# Substitutions at a nanobody interface with a Planctomycetota protein

The starting design was a 120-residue nanobody (VHH) modelled against an S-adenosyl-L-methionine hydroxide adenosyltransferase C-terminal domain-containing protein from Planctomycetota.

Target sequence: MAHRIEGKVVSISDEGNLVTDIPNEQLMNAPAGEAVTVRCDEHVTHGIFGPDHSEPDFTLIALRGAAGTLELCIVGDSAKIMLGVRVGEKVTVDW

Starting design: QVQLVESGGGMVQPGGSLRLSCAASGFTFSDGKMSWVRRAPGKGPEWVSDINSDGSYTYYADSVKGRFTISRDNAKNTLYLQMNSLKPEDTALYYCVKLYTDDGKERVSWGQGTQVTVSS

Predicted structure:
Amino acid sequence: MAHRIEGKVVSISDEGNLVTDIPNEQLMNAPAGEAVTVRCDEHVTHGIFGPDHSEPDFTLIALRGAAGTLELCIVGDSAKIMLGVRVGEKVTVDW
Amino acid sequence: QVQLVESGGGMVQPGGSLRLSCAASGFTFSDGKMSWVRRAPGKGPEWVSDINSDGSYTYYADSVKGRFTISRDNAKNTLYLQMNSLKPEDTALYYCVKLYTDDGKERVSWGQGTQVTVSS
């Protein structure tokens, strides 16, 4: 059985992350590892990470944000600048 | 290996024009958007422009709208930035930027930059 969560980018964090309206609580049943796919515009990343991840600089990741919702992040960089995605862009999470 | 090599920078007087090029290799150039980002002396990076994969849609920072034009030639694996009506505040190191897929992960690659100096 496939699962899909749909949301959108609602704000840009101080770090330049794309802040979505998808609550972290909706992600609790997502499998660990790269079986989860997060999409925004043409960009795709696998897995959902916490704040203490060890992912390399300049990697696009999905992050469980401190404000309680999913964020898209370029490690050590600005997702807003690098992805060119605007507030209102659709975001999907699939597994 | 992903390589992005910028060229076309130089010194120009205010009101002048320059065309920057970015030669790309080591990835499928036509997959995904590309960007220009600049860094002025003593400042953090500033986004300049994006172009989608087939060139049909472009975005510009407010500070450059109407003066700069981004384009791409997917047959030549090359990204361009035409800069007209240049101002001293356009002085910066200009970088070509690409998100690419490596081992199932999307990563950002930067070129080394090409210097643009607009002297009054």

No binder here was made or assayed; all structures and outcomes were computed. Residues are numbered sequentially along each chain, without an antibody numbering scheme.

The binder sat mainly on its CDR3, where E106 and V108 paired their backbones with target strand residues L60 and F58. Binder K105 formed a salt bridge with target E55, and binder R107 hydrogen-bonded to target T59. A target helix presented I81, M82 and L83 to binder V37, W110 and L99, respectively, while K33 in CDR1 reached target E42 and L83. Each variant was built on, and compared with, the best design so far, called the template.

## Y57Q

Binder Y57, in CDR2, had no stable contact with the target. When it became glutamine, predicted binding held about level. Q57 found no lasting partner either, suggesting that the position lay outside the working interface. The template was unchanged.

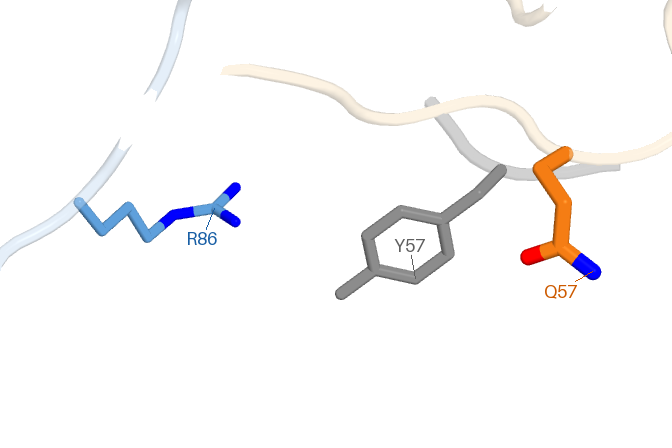
Y57Q, with the old side chain in gray, the new one in orange and target R86 in blue. Only one of the repeated predictions is pictured each time, with dashes for its possible hydrogen bonds; the text goes by what most predictions agree on, which may be fewer bonds.

## K33D

Binder K33 lay against target E42 and hydrogen-bonded to the backbone of target L83. In the K33D variant, predicted recognition was poorer than in the template. No reliable pose emerged, though a carboxylate would plausibly be repelled by target D41 and E42. Lysine stayed.

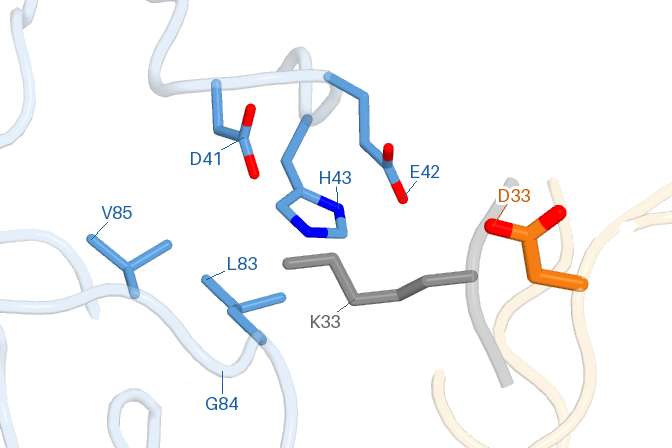
K33D with target D41, E42, H43, L83, G84 and V85.

## K33Y

An aromatic ring replaced the same lysine between target E42 and L83. K33Y yielded a binder expected to grip less firmly than the template. Its placement was too uncertain for contacts to explain the loss, and it was dropped.

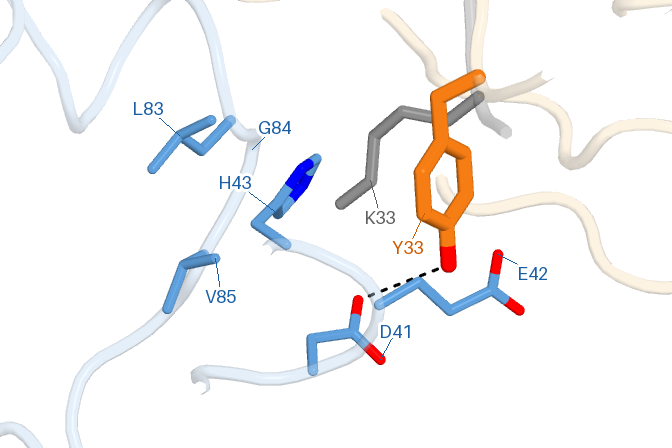
K33Y with target D41, E42, H43, L83, G84 and V85.

## E106S

In CDR3, E106 rested against target H43 and L60 and hydrogen-bonded to H43 and the backbones of target V44 and L60. With serine in its place, predicted binding improved, and E106S entered the template.

S106 kept the V44 and L60 contacts but let go of H43. Elsewhere, binder K33 met target D41 and binder S53 gained hydrogen bonds to target E42, while binder W110 lost its bond to target D77. The smaller, neutral side chain may have let the binder settle closer to the acidic D41–E42 loop.

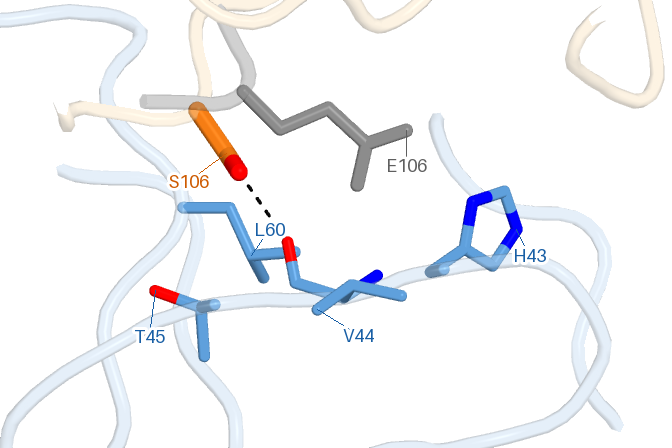
E106S with target H43, V44, T45 and L60.

## K33Y on the E106S template

Binder K33 now touched target D41 and H43, formed a salt bridge with D41, and hydrogen-bonded to the backbones of target L83 and G84. Its own backbone bonded to target E42. In this K33Y variant, modelled recognition was far poorer than in the template. Again the pose was unreliable. Tyrosine probably could not replace an amine with so many polar partners, and lysine was retained.

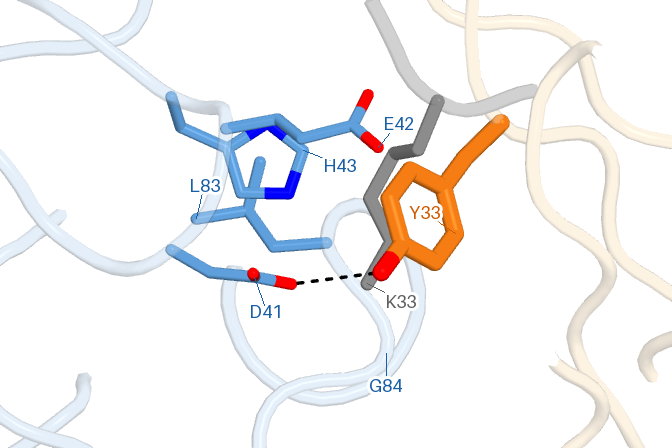
K33Y with target D41, E42, H43, L83 and G84.

## D50L

D50, in CDR2, only grazed target L83 and G84. D50L gave a binder predicted to hold the target less firmly than the template did. L50 settled against G84, but binder K33 no longer leaned on target D41, and binder S53 lost its bonds to target E42. Replacing the carboxylate with a hydrocarbon may have disturbed the neighboring polar network. Aspartate stayed.

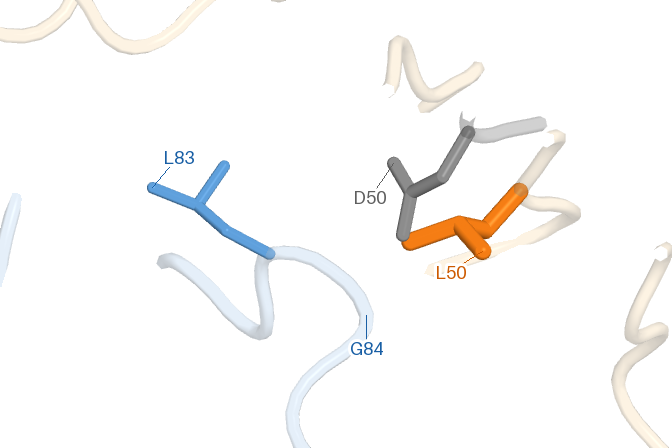
D50L with target L83 and G84.

## N52H

N52, also in CDR2, made only glancing contact with target E42. On substitution with histidine, computed binding improved greatly. H52 hydrogen-bonded to target D41 and lay against both D41 and E42. The ring seemed to reach the acidic loop better than the amide had, at least in this background. The template became N52H+E106S.

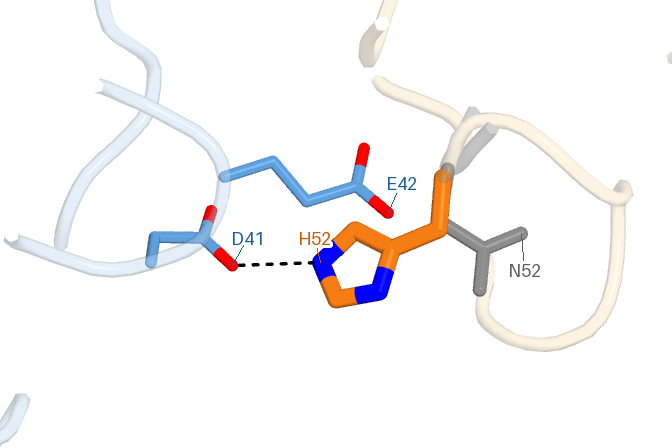
N52H with target D41 and E42.

## S106W

Binder S106 touched target L60 and paired with its backbone. In the S106W variant, predicted recognition fell below that of the template. Tryptophan kept those contacts and added target H43 and V44, while binder W110 gained target D77 and M82. However, binder K33 lost contacts with target D41 and G84, and binder L99 left target L60. As with glutamate, a larger residue here appeared to cost contacts elsewhere. Serine was kept.

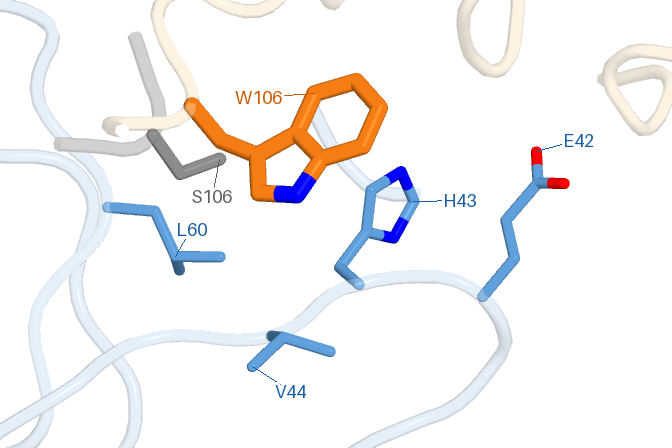
S106W with target E42, H43, V44 and L60.

## K33L

Binder K33 linked target D41, E42 and H43 to the backbones of target L83 and G84, although its charge lay near the likewise positive target R86. K33L yielded a binder with a weaker predicted grip than the template. L33 kept the backbone bond to E42 and touched E42 and H43, but had no salt bridge or side-chain hydrogen bonds. Those apparently outweighed any repulsion from R86, and lysine remained.

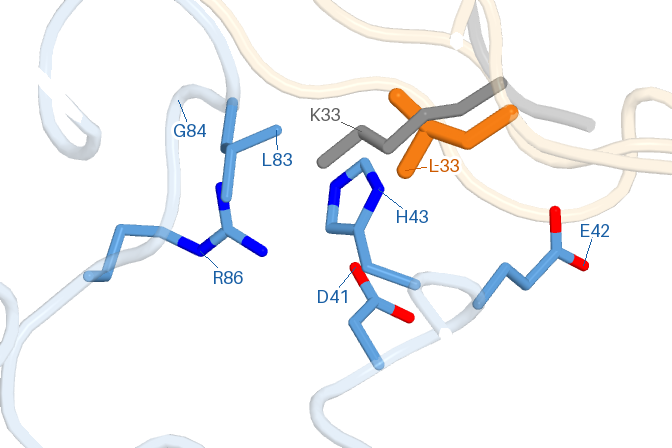
K33L with target D41, E42, H43, L83, G84 and R86.

## G32Y

G32, in CDR1, just brushed target E42. With tyrosine there, predicted binding worsened sharply. Y32 made no more contact than glycine had, while binder K33 lost its bond to target G84 and binder D50 lost the salt bridge it now made with target R86. The ring may have displaced CDR1. The variant was discarded.

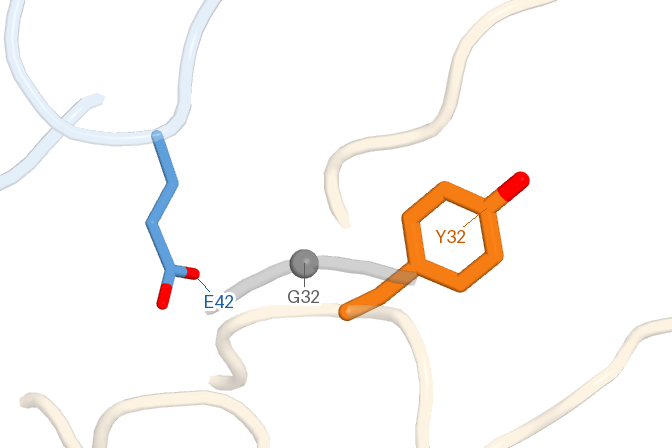
G32Y with target E42.

## G32A

Alanine added only a methyl group to the same glycine at the edge of target E42. In the G32A variant, computed recognition was far poorer than in the template, and no dependable pose was found. So large an effect suggested that the position needed glycine's backbone freedom or had no room for a side chain. Glycine stayed.

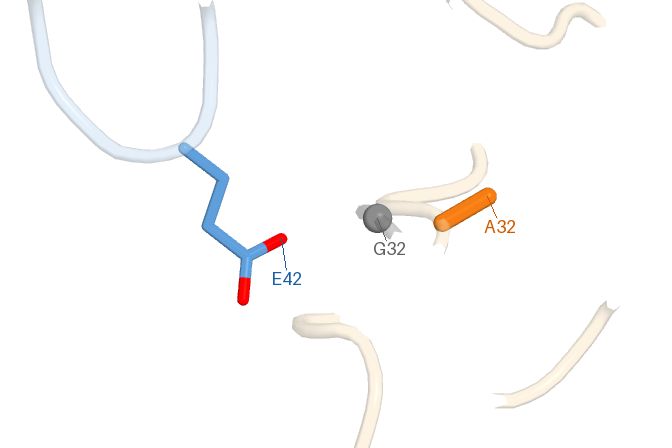
G32A with target E42.

## S53R

S53, in CDR2, hydrogen-bonded to target E42 through both its hydroxyl and its backbone. S53R produced a binder expected to grip far less firmly than the template. Arginine scarcely reached E42, and binder K33 lost its bond to target G84. Opposite charge apparently could not make up for the close geometry of serine, which was retained.

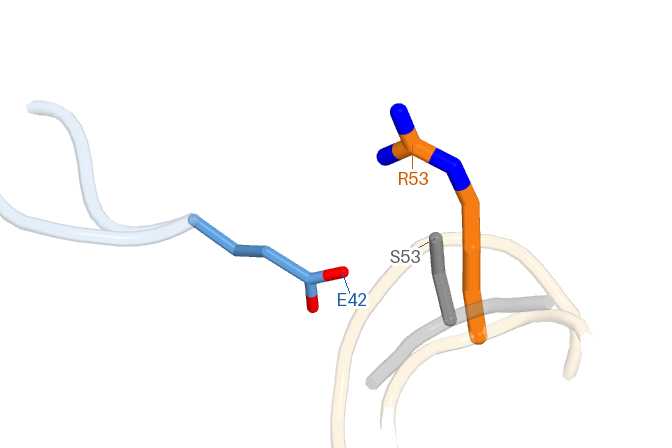
S53R with target E42.

## G32H

Binder G32, in marginal contact with target E42, was changed to histidine. Predicted binding worsened greatly. H32 had no stable partner, binder K33 stopped pressing against target D41, and the bridge from binder D50 to target R86 disappeared. This again pointed to a loop that depended on glycine, and the template stood.

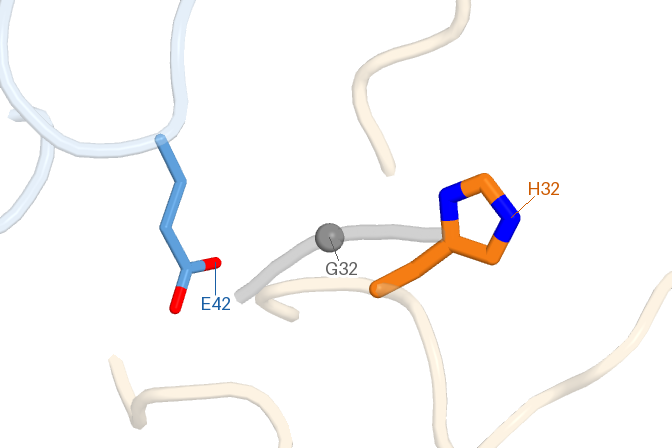
G32H with target E42.

## S35R

S35, in CDR1, lightly touched target M82. In the S35R variant, modelled recognition was far poorer than in the template. R35 lay against target M82 and L83 and bonded to their backbones, and binder R39 gained a salt bridge with target D77. Yet binder K33 shifted from target D41 and H43 toward E42. A long, positive side chain probably crowded or repelled that lysine. The substitution was not kept.

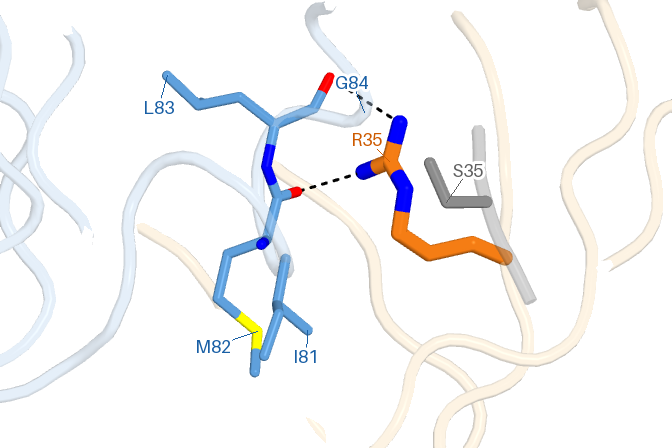
S35R with target I81, M82, L83 and G84.

## S53K

Lysine replaced binder S53, the hydrogen-bonding partner of target E42. S53K yielded a binder whose predicted hold was far weaker than the template's. K53 made no lasting contact, and binder K33 no longer rested on target D41 and H43. Like arginine, lysine seemed too long to reproduce the bonds of serine, which stayed.

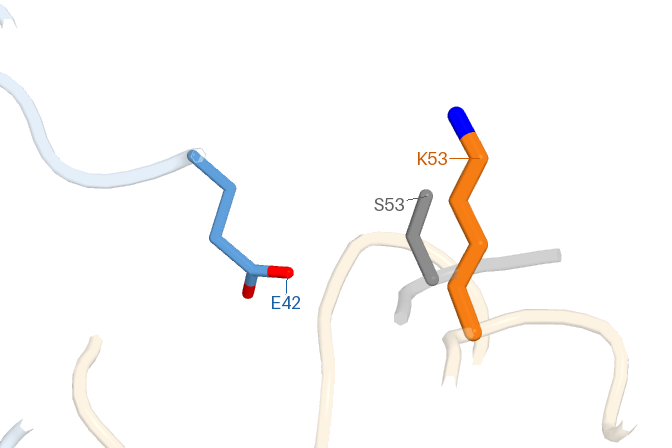
S53K with target E42.

## D50K

Binder D50 formed a salt bridge with target R86. When D50K reversed its charge, computed binding worsened sharply. K50 bridged to target D41 instead, and binder K33 lost its bonds to the backbones of target L83 and G84. The two lysines may have competed for the same acidic site. Aspartate was retained.

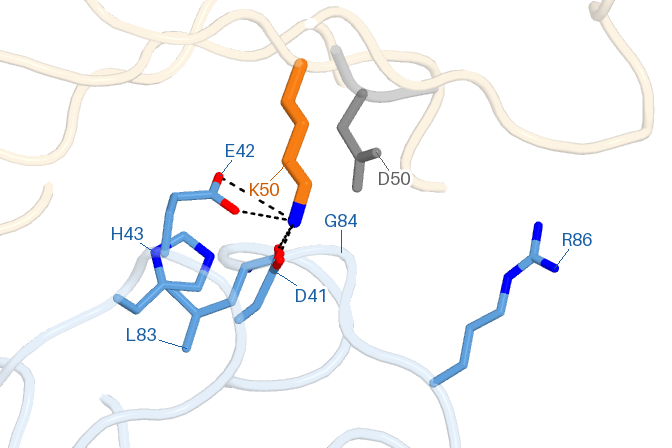
D50K with target D41, E42, H43, L83, G84 and R86.

## S35I

Binder S35, which only skimmed target M82, was changed to isoleucine. In this variant, predicted recognition was far better than in the template. I35 nestled against target L83, although contacts from binder K33 to the L83 backbone, binder W47 to target G84 and binder K105 to target T59 were lost. A compact hydrocarbon probably filled space beside the hydrophobic helix without arginine's length or charge. The template became S35I+N52H+E106S.

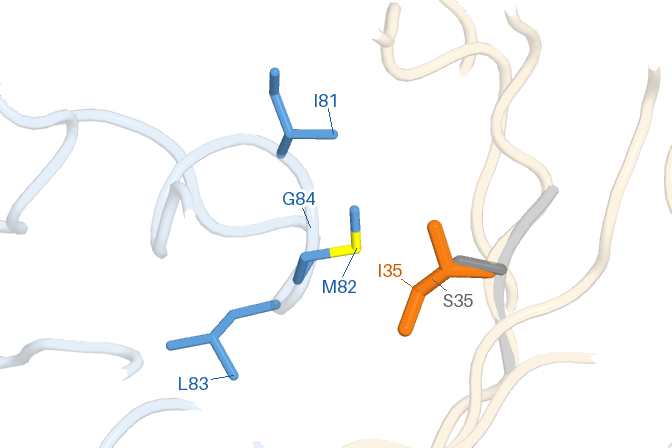
S35I with target I81, M82, L83 and G84.

## H52N

Binder H52 bonded to target D41 and touched both D41 and E42. Restoring asparagine gave a binder predicted to grip about as firmly as the template. N52 only brushed E42, while binder L99 gained contact with target H43. The contacts did not explain why histidine had mattered so much earlier; perhaps I35 had made its contribution dispensable. The template kept H52.

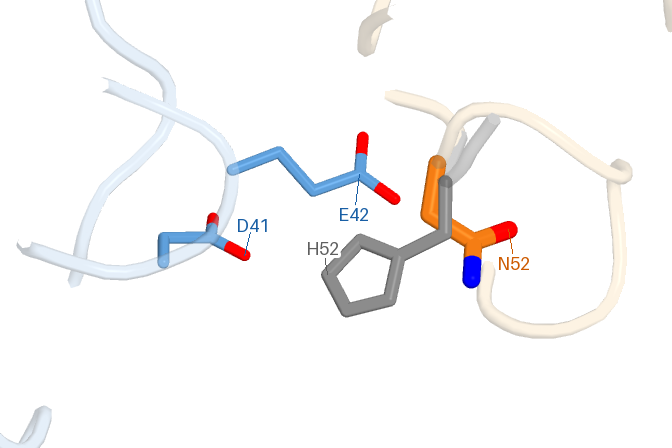
H52N with target D41 and E42.

## L99T

L99, in CDR3, lay against target L60 and L83. With threonine there, predicted binding worsened. T99 exchanged both partners for contact and a hydrogen bond with target H43. Binder S106 gained target V44 and T45, but binder D50 stopped touching target G84 and binder V108 lost its packing against target F58. The shorter, polar residue probably could not span the two target leucines. L99 stayed.

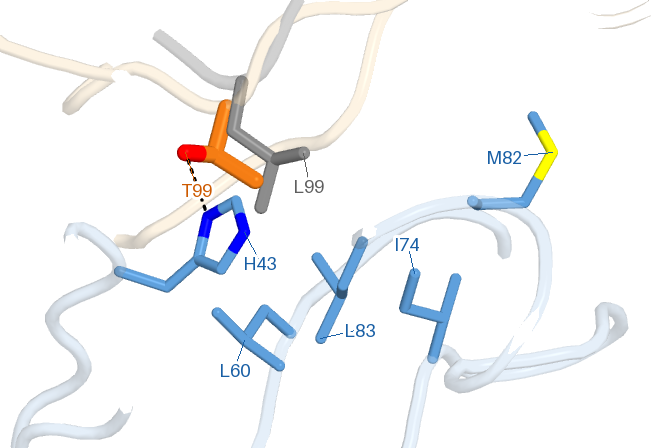
L99T with target H43, L60, I74, M82 and L83.

## S35I+N52H+E106S

The best design overall carried S35I+N52H+E106S. It was predicted to bind far better than the starting design, and its interface was modelled with confidence.

Final design: QVQLVESGGGMVQPGGSLRLSCAASGFTFSDGKMIWVRRAPGKGPEWVSDIHSDGSYTYYADSVKGRFTISRDNAKNTLYLQMNSLKPEDTALYYCVKLYTDDGKSRVSWGQGTQVTVSS

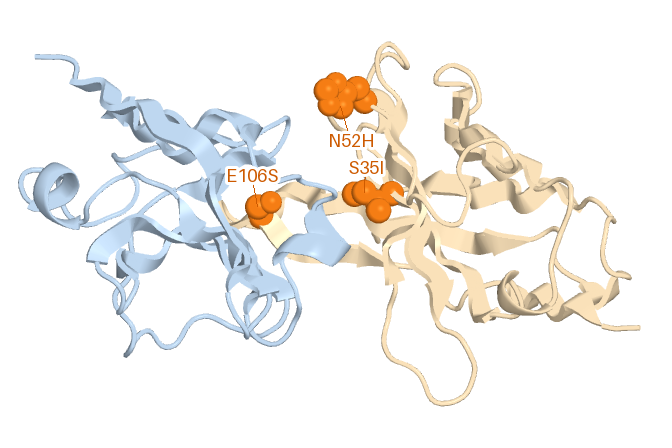
The final complex, with the target in pale blue, the binder in pale orange and the side chains changed by S35I+N52H+E106S as orange spheres.

## What this target wants from a binder

At the target helix, the predictions favored nonpolar cover. Binder I35 and L99 met target L83, and polar alternatives at both positions fared worse. Binder V37, P45 and W47 surrounded target I81, and binder V97 met target M82, though these positions were never varied.

Along the target's F58–L60 strand, the models favored backbone pairing through binder positions 106 and 108, with a small serine preferred to glutamate or tryptophan at 106. Binder K105, R107 and W110, also unvaried, added contacts with target E55, T59 and F58, respectively.

At the target's charged loops, the predictions favored precisely placed polar groups: binder K33 for target D41 and the G84 backbone, binder S53 for target E42, and binder D50 for target R86. Binder H52 suited the acidic loop, although asparagine did about as well once I35 was present.

The predictions argued against any side chain at binder position 32, against replacing K33, and against long positive residues at 35, 50 or 53, despite the nearby target acids. New contacts were often a poor trade when they disturbed the network around binder K33.